Mutations in an antibody Fv directed at a PepSY domain-containing protein

The target was a PepSY domain-containing protein from a Gammaproteobacteria bacterium, possibly a single domain of it: MVSPTWLLLPKLALAESDHDLARELKQAGDIMSLEKILEKAQQLHPGHVLEVELERKELRYIYEIETVDTRGNVWEMQFDAKTAELLNSNQEK

The starting Fv, numbered sequentially along each chain, was: VH: QVQLVQSGAEVKKPGSSVKVSCKASGYNITDHDLHWVRQAPGQGLEWIGYIDPFDGETEYNQNFKDKATITADESTNTAYMELSSLRSEDTAFYFCARNESTLSYWGQGTTVTVSS VL: DIQLTQSPSSLSASVGDRVTMSCKSSQSVYSPILKINRLAWYQQKPGKAPKLLIYWASTLHSGVPSRFSGSGSGTDFTLTISSLQPEDIATYYCHQSLSGYTFGGGTKLEIK

All structures and binding outcomes described here were predicted by computation, not measured.

The first variant carried VH Leu103→His, at a CDR-H3 position that made no stable contact with the target. Predicted binding was improved. The histidine made no stable contact either, but VH His32 gained a hydrogen bond to the backbone of target Lys82, VH Glu100 settled against target Gly29, and VH Asn99 lost its hydrogen bond to the backbone of target Gln27. The benefit was probably indirect, arising from a shift in the neighboring loops. This became the best design so far.

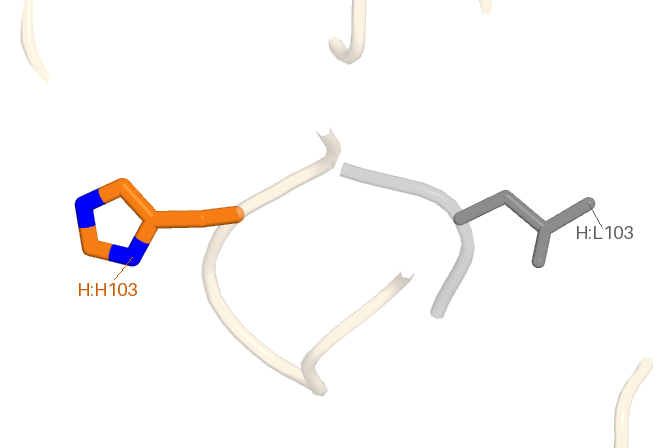
VH Leu103→His, with the old binder laid onto the new pose and no target residue near enough to draw; close-ups show old side chains in gray, new ones in orange and target residues in blue. These views use one predicted model apiece and draw its polar contacts as dashes; the text goes by what most predictions agree on, which may be fewer bonds.

The next variant combined VH Phe54→Leu + VL Ile33→Thr. VH Phe54, in CDR-H2, lay against Glu35, Lys36 and Glu39 of a target helix, while VL Ile33, in CDR-L1, touched target Asp20, Leu21 and Glu24. Predicted binding was essentially unchanged. The leucine only grazed target Ser33, Glu35 and Lys36, and the threonine retained just Leu21. The lost packing apparently mattered little, but the pair offered no gain and was not kept.

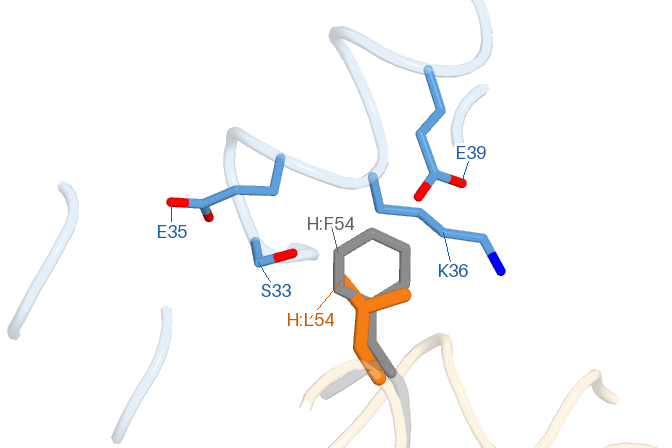
VH Phe54→Leu, shown with target Ser33, Glu35, Lys36 and Glu39.

VH Thr30→Trp replaced a CDR-H1 residue that formed a hydrogen bond with target Lys36. The predicted effect was strongly negative. The complex could no longer be modelled reliably, leaving no new contacts to interpret. The broad, rigid indole ring may have been difficult to fit beside the target helix, and threonine was retained.

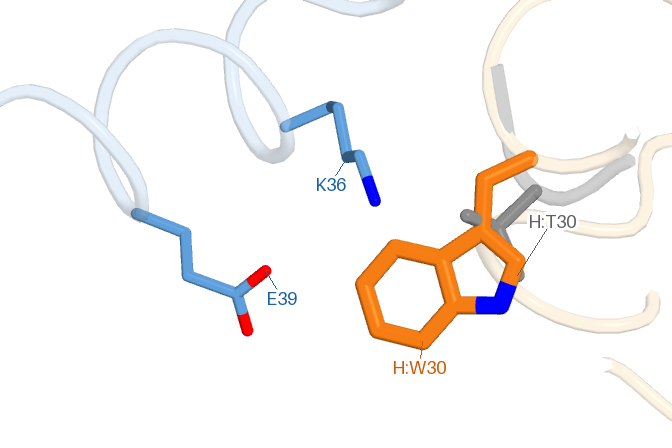
VH Thr30→Trp laid onto the earlier design's pose, with target Lys36 and Glu39.

VH Ser101→Lys + VL Tyr101→Gln altered both CDR3 loops. The serine formed hydrogen bonds with target Asp30 through its backbone and side chain, and the tyrosine formed one with the backbone of target Gln27. Predicted affinity fell sharply, and the binder's placement became uncertain. A long lysine may not have fitted where serine approached the target so closely, or glutamine may have failed to reproduce the reach of tyrosine. The pair was discarded without revealing which mutation was responsible.

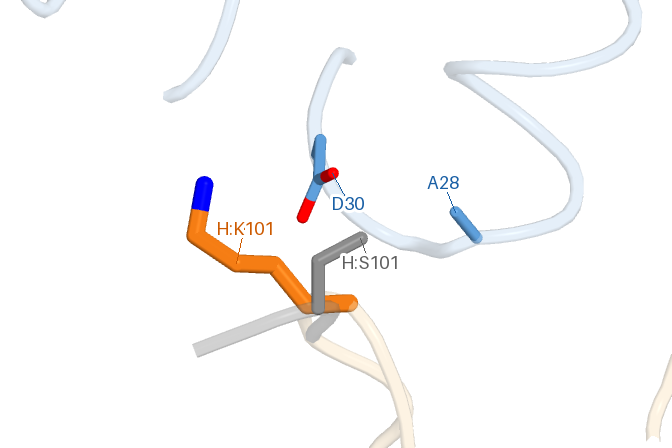
VH Ser101→Lys laid onto the earlier design's pose, with target Ala28 and Asp30.

In CDR-L1, VL Ser31→Glu changed a residue whose hydroxyl formed a hydrogen bond with target Glu24. This variant was far inferior by the score and gave no dependable model of the complex. A plausible explanation was that it exchanged a small hydrogen-bond donor for a longer, negative side chain facing another carboxylate.

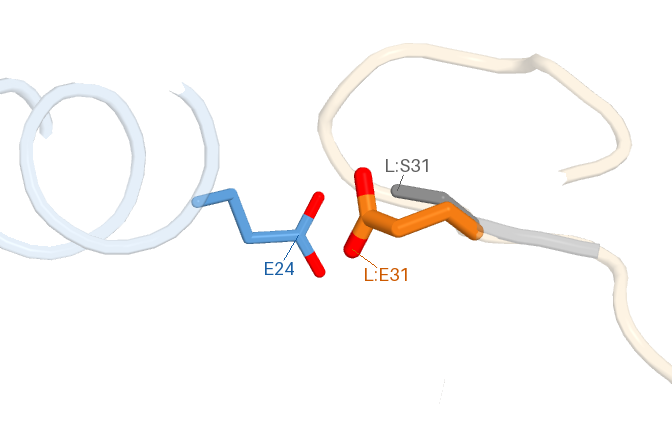
VL Ser31→Glu laid onto the earlier design's pose, with target Glu24.

VL Ser31→Thr altered the same partner of target Glu24, this time preserving the hydroxyl and adding a methyl group. Predicted binding was greatly reduced, again without a reliable binding geometry. Charge could not explain this result. Branching next to the backbone may have disturbed the loop or misdirected the hydroxyl, and serine stayed in place.

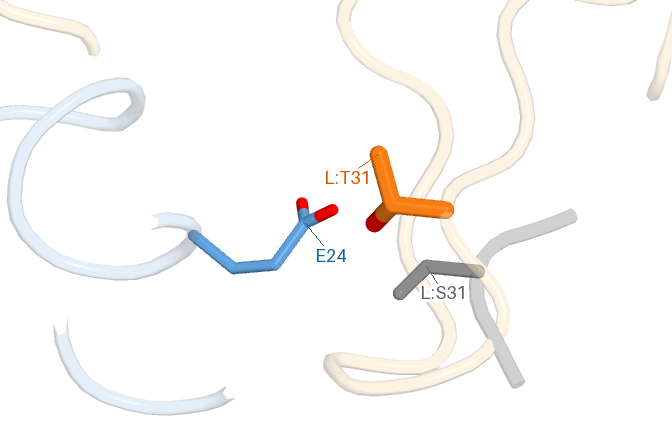
VL Ser31→Thr, shown with target Glu24.

Another variant paired VH Asp31→Gly + VL Ser97→Leu. The aspartate, in CDR-H1, rested against target Met32 and formed a salt bridge with target Lys36, whereas the serine, in CDR-L3, had no persistent contact in the best design so far. The predicted effect was negative and large, and the Fv could not be placed with confidence. Glycine may have removed useful packing and loosened its loop, or leucine may have crowded the interface. Neither mutation was carried forward.

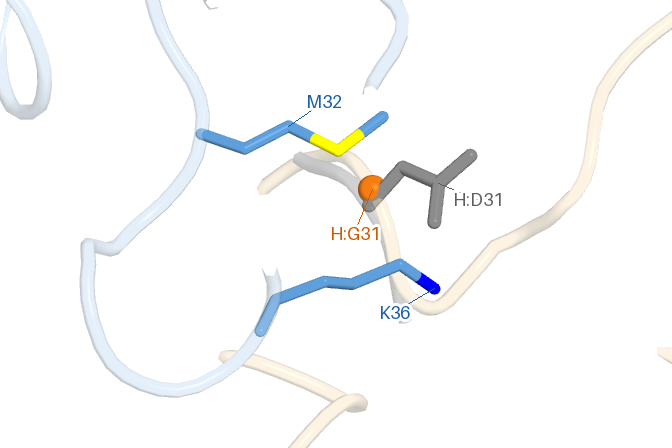
VH Asp31→Gly, shown with target Met32 and Lys36.

VH Asp31→Tyr + VL Leu34→Phe introduced an aromatic ring into each CDR1. The aspartate contacted target Met32 and Lys36, and the leucine lay along target Glu24 and Leu25. Predicted affinity dropped steeply, with no trustworthy structure for the complex. Either ring could have been too bulky for its site, and the original residues were kept.

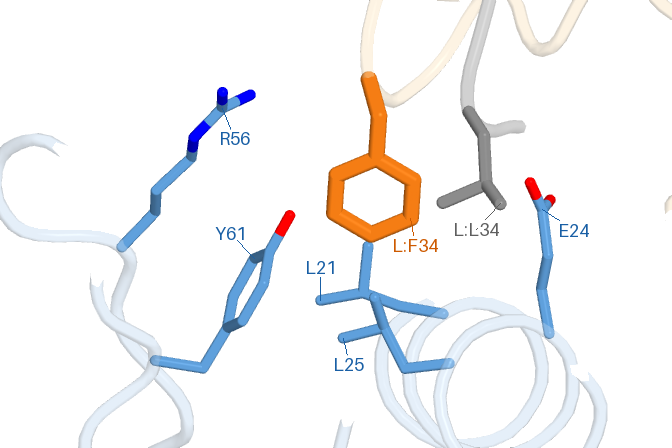
VL Leu34→Phe, shown with target Leu21, Glu24, Leu25, Arg56 and Tyr61.

VL Ile33→Lys put a positive charge in place of the side chain touching target Asp20, Leu21 and Glu24. Predicted binding was reduced. Despite the acidic residues nearby, the lysine formed no salt bridge and touched only Leu21. VL Leu34 exchanged target Glu24 for Leu21 and Tyr61, VL Arg38 gained a salt bridge with target Asp30, and VH His32 lost its hydrogen bond to target Lys82. These scattered changes suggested that the Fv had shifted into a less favorable position, and the mutation was dropped.

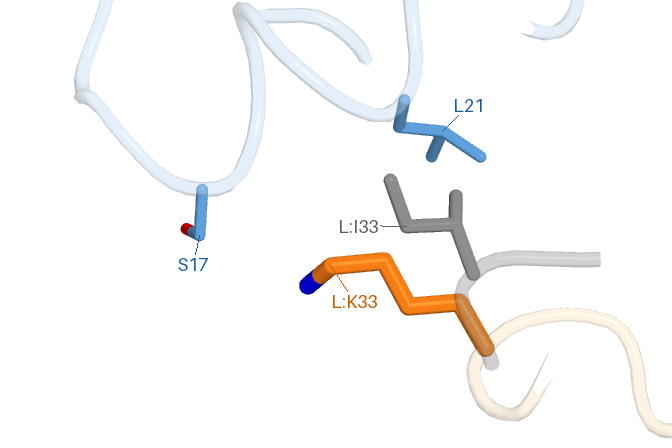
VL Ile33→Lys, with the old binder laid onto the new pose and target Ser17 and Leu21 drawn.

VH His32→Phe changed a CDR-H1 residue that lay against target Lys82 and formed a hydrogen bond with its backbone. Predicted affinity rose. The phenyl ring gave up that bond but contacted target Gly29, Ile31, Met32 and Lys82, while VH Glu100 lost its packing against Lys82. This largely nonpolar patch of target loops probably suited a hydrophobic ring better than a polar imidazole. The variant, which also carried VH His103, became the best design so far.

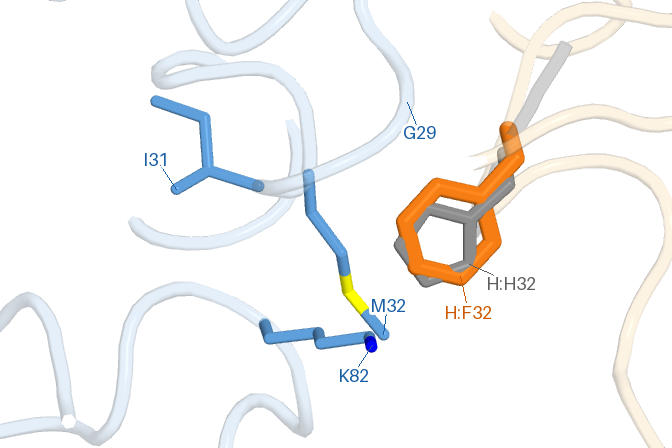
VH His32→Phe, shown with target Gly29, Ile31, Met32 and Lys82.

VL Arg38→Tyr replaced a CDR-L1 residue that touched target Glu24 and Ala28 and formed a salt bridge with Glu24. The predicted effect was neutral. Tyrosine lay against Glu24 and formed a hydrogen bond with it, while VL Ile33 gained contact with target Glu24 and VL Leu34 with target Leu21. These interactions seemed to compensate for the salt bridge without surpassing it, so arginine remained.

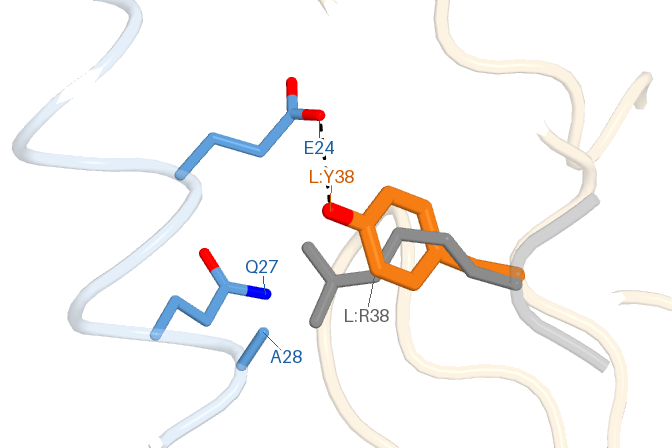
VL Arg38→Tyr, shown with target Glu24, Gln27 and Ala28.

VH Asp31→Asn removed the charge from the residue that touched target Met32 and paired with target Lys36. Predicted binding stayed about the same. Asparagine preserved the Met32 contact without the salt bridge, suggesting that the charge contributed little and that its loss alone was unlikely to explain the earlier glycine and tyrosine variants. Aspartate was retained.

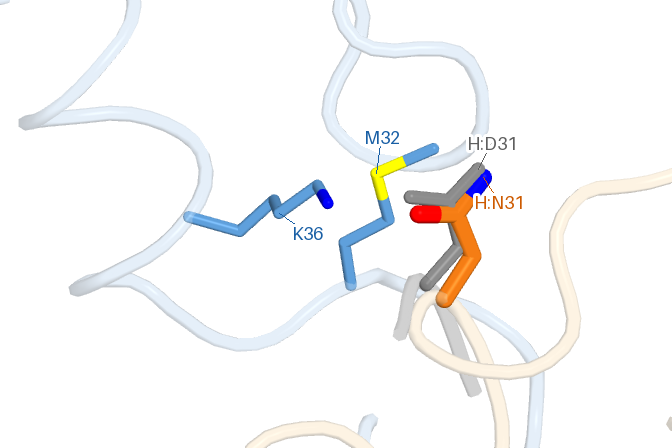
VH Asp31→Asn, shown with target Met32 and Lys36.

VH Asn99→Phe + VL Ile36→Lys changed a CDR-H3 residue that only brushed target Ala28 and Gly29, along with a CDR-L1 residue that had no lasting target contact. The variant was superior by the score. The phenylalanine still only skimmed the same residues, and the lysine made no stable contact, so the interface did not explain the gain. Neither mutation could be credited individually, and both were carried into the new best design so far.

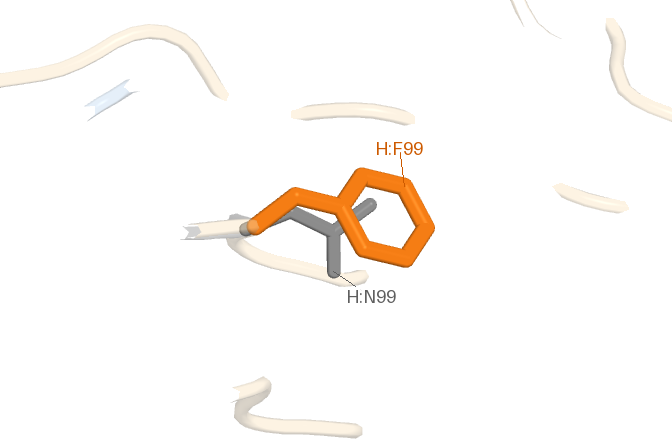
VH Asn99→Phe, with no target residue near enough to draw.

VL Ser31→Tyr placed a large aromatic side chain at the position that formed a hydrogen bond with target Glu24. The predicted effect was negative. Tyrosine lay against Glu24 and bonded instead to the backbone of target Asp20. VL Ile33 lost target Leu21, and VL Leu34 moved from target Glu24 and Leu25 to Leu21. The ring appeared to gain its contacts by displacing its neighbors, and it was not adopted.

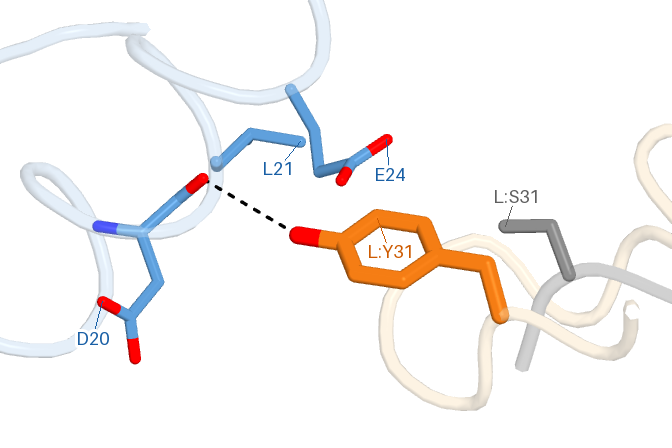
VL Ser31→Tyr, shown with target Asp20, Leu21 and Glu24.

VH Thr30→Arg exchanged the hydrogen-bond partner of target Lys36 for a long, basic residue. There was no appreciable change in predicted binding, and threonine was kept. Arginine formed a salt bridge with target Glu39 in place of the original bond. The position could therefore accept a large, flexible side chain, which suggested that the difficulty with tryptophan lay in its shape or lack of a compensating interaction.

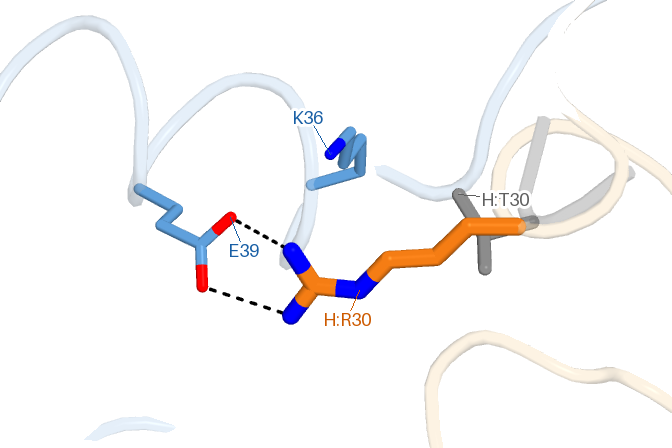
VH Thr30→Arg, shown with target Lys36 and Glu39.

VL Ser31→Asp + VL Arg38→Tyr changed both polar partners of target Glu24. The serine supplied a hydrogen bond, while the arginine formed a salt bridge and also bonded to target Gln27 and touched Ala28. Predicted affinity fell substantially, and the pair was discarded. The aspartate sat close to the like charge of Glu24, and the new tyrosine kept only the Ala28 contact. VL Tyr101 lost its packing and a hydrogen bond with target Gln27, although VL Leu98 gained a backbone bond to Gln27 and VL Ile33 touched Glu24. Because VL Arg38→Tyr alone had been neutral in an earlier design, the aspartate was the likelier cause, with repulsion perhaps worsened by removal of the arginine.

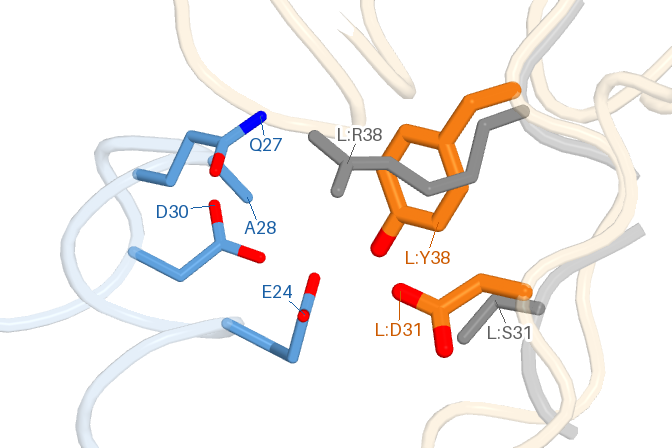
VL Ser31→Asp + VL Arg38→Tyr, shown with target Glu24, Gln27, Ala28 and Asp30.

VH Asp31→Tyr + VL Leu34→Ile altered the aspartate contacting target Met32 and Lys36 and the leucine contacting target Glu24 and Leu25. The variant was inferior by the score and was not kept. Tyrosine rested against Met32 and Lys36 without a salt bridge, while isoleucine touched Glu24 but no longer reached Leu25. Loss of that hydrophobic contact may have contributed, although the mutations were not tested separately.

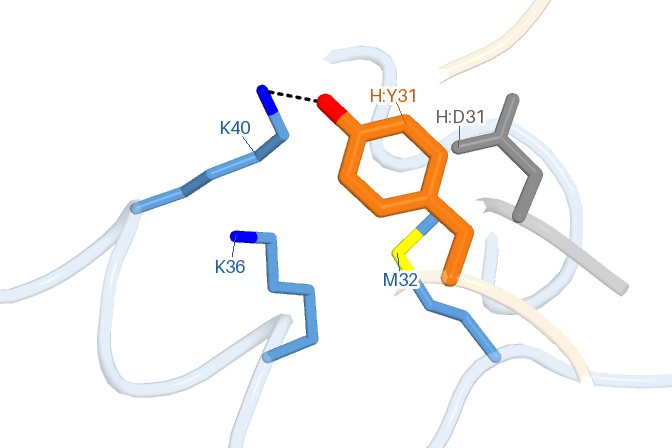
VH Asp31→Tyr, shown with target Met32, Lys36 and Lys40.

The best design overall carried VH His32→Phe + VH Asn99→Phe + VH Leu103→His + VL Ile36→Lys. It had a confidently modelled interface and far better predicted binding than the starting Fv. Its sequence was: VH: QVQLVQSGAEVKKPGSSVKVSCKASGYNITDFDLHWVRQAPGQGLEWIGYIDPFDGETEYNQNFKDKATITADESTNTAYMELSSLRSEDTAFYFCARFESTHSYWGQGTTVTVSS VL: DIQLTQSPSSLSASVGDRVTMSCKSSQSVYSPILKKNRLAWYQQKPGKAPKLLIYWASTLHSGVPSRFSGSGSGTDFTLTISSLQPEDIATYYCHQSLSGYTFGGGTKLEIK

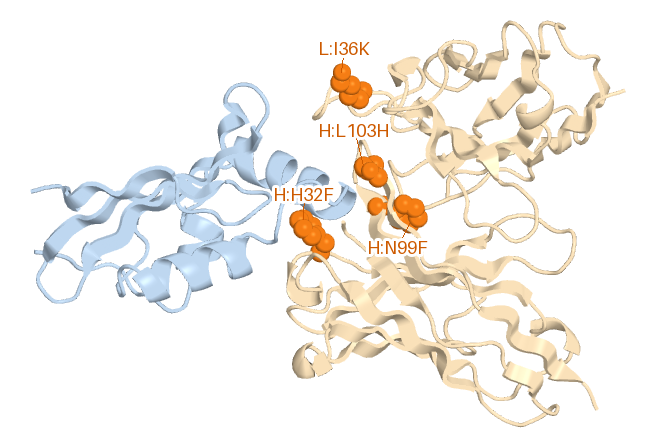
The whole final complex, with the target in pale blue, the binder in pale orange and the side chains that differ from the start as orange spheres.

On the VH side, the predictions favored a hydrophobic ring at position 32 against target Gly29, Ile31, Met32 and Lys82, and aspartate or asparagine at position 31 beside target Met32. VH Asp33 and Asp52 formed salt bridges with target Lys26, and VH Glu100 with target Lys82, although these positions were never varied. VH Ser101 and VL Tyr101 supplied hydrogen bonds to target Asp30 and Gln27, respectively, and were best left in place. VH His103 and the pairing of VH Phe99 with VL Lys36 were favored despite little direct contact.

Along the target helix bearing Leu21, Glu24 and Leu25, the predictions favored serine at VL 31, an uncharged residue at VL 33, leucine at VL 34, and arginine or tyrosine at VL 38 as a partner for Glu24. They argued against acidic, branched or aromatic replacements for VL Ser31, lysine at VL 33 and tryptophan at VH 30.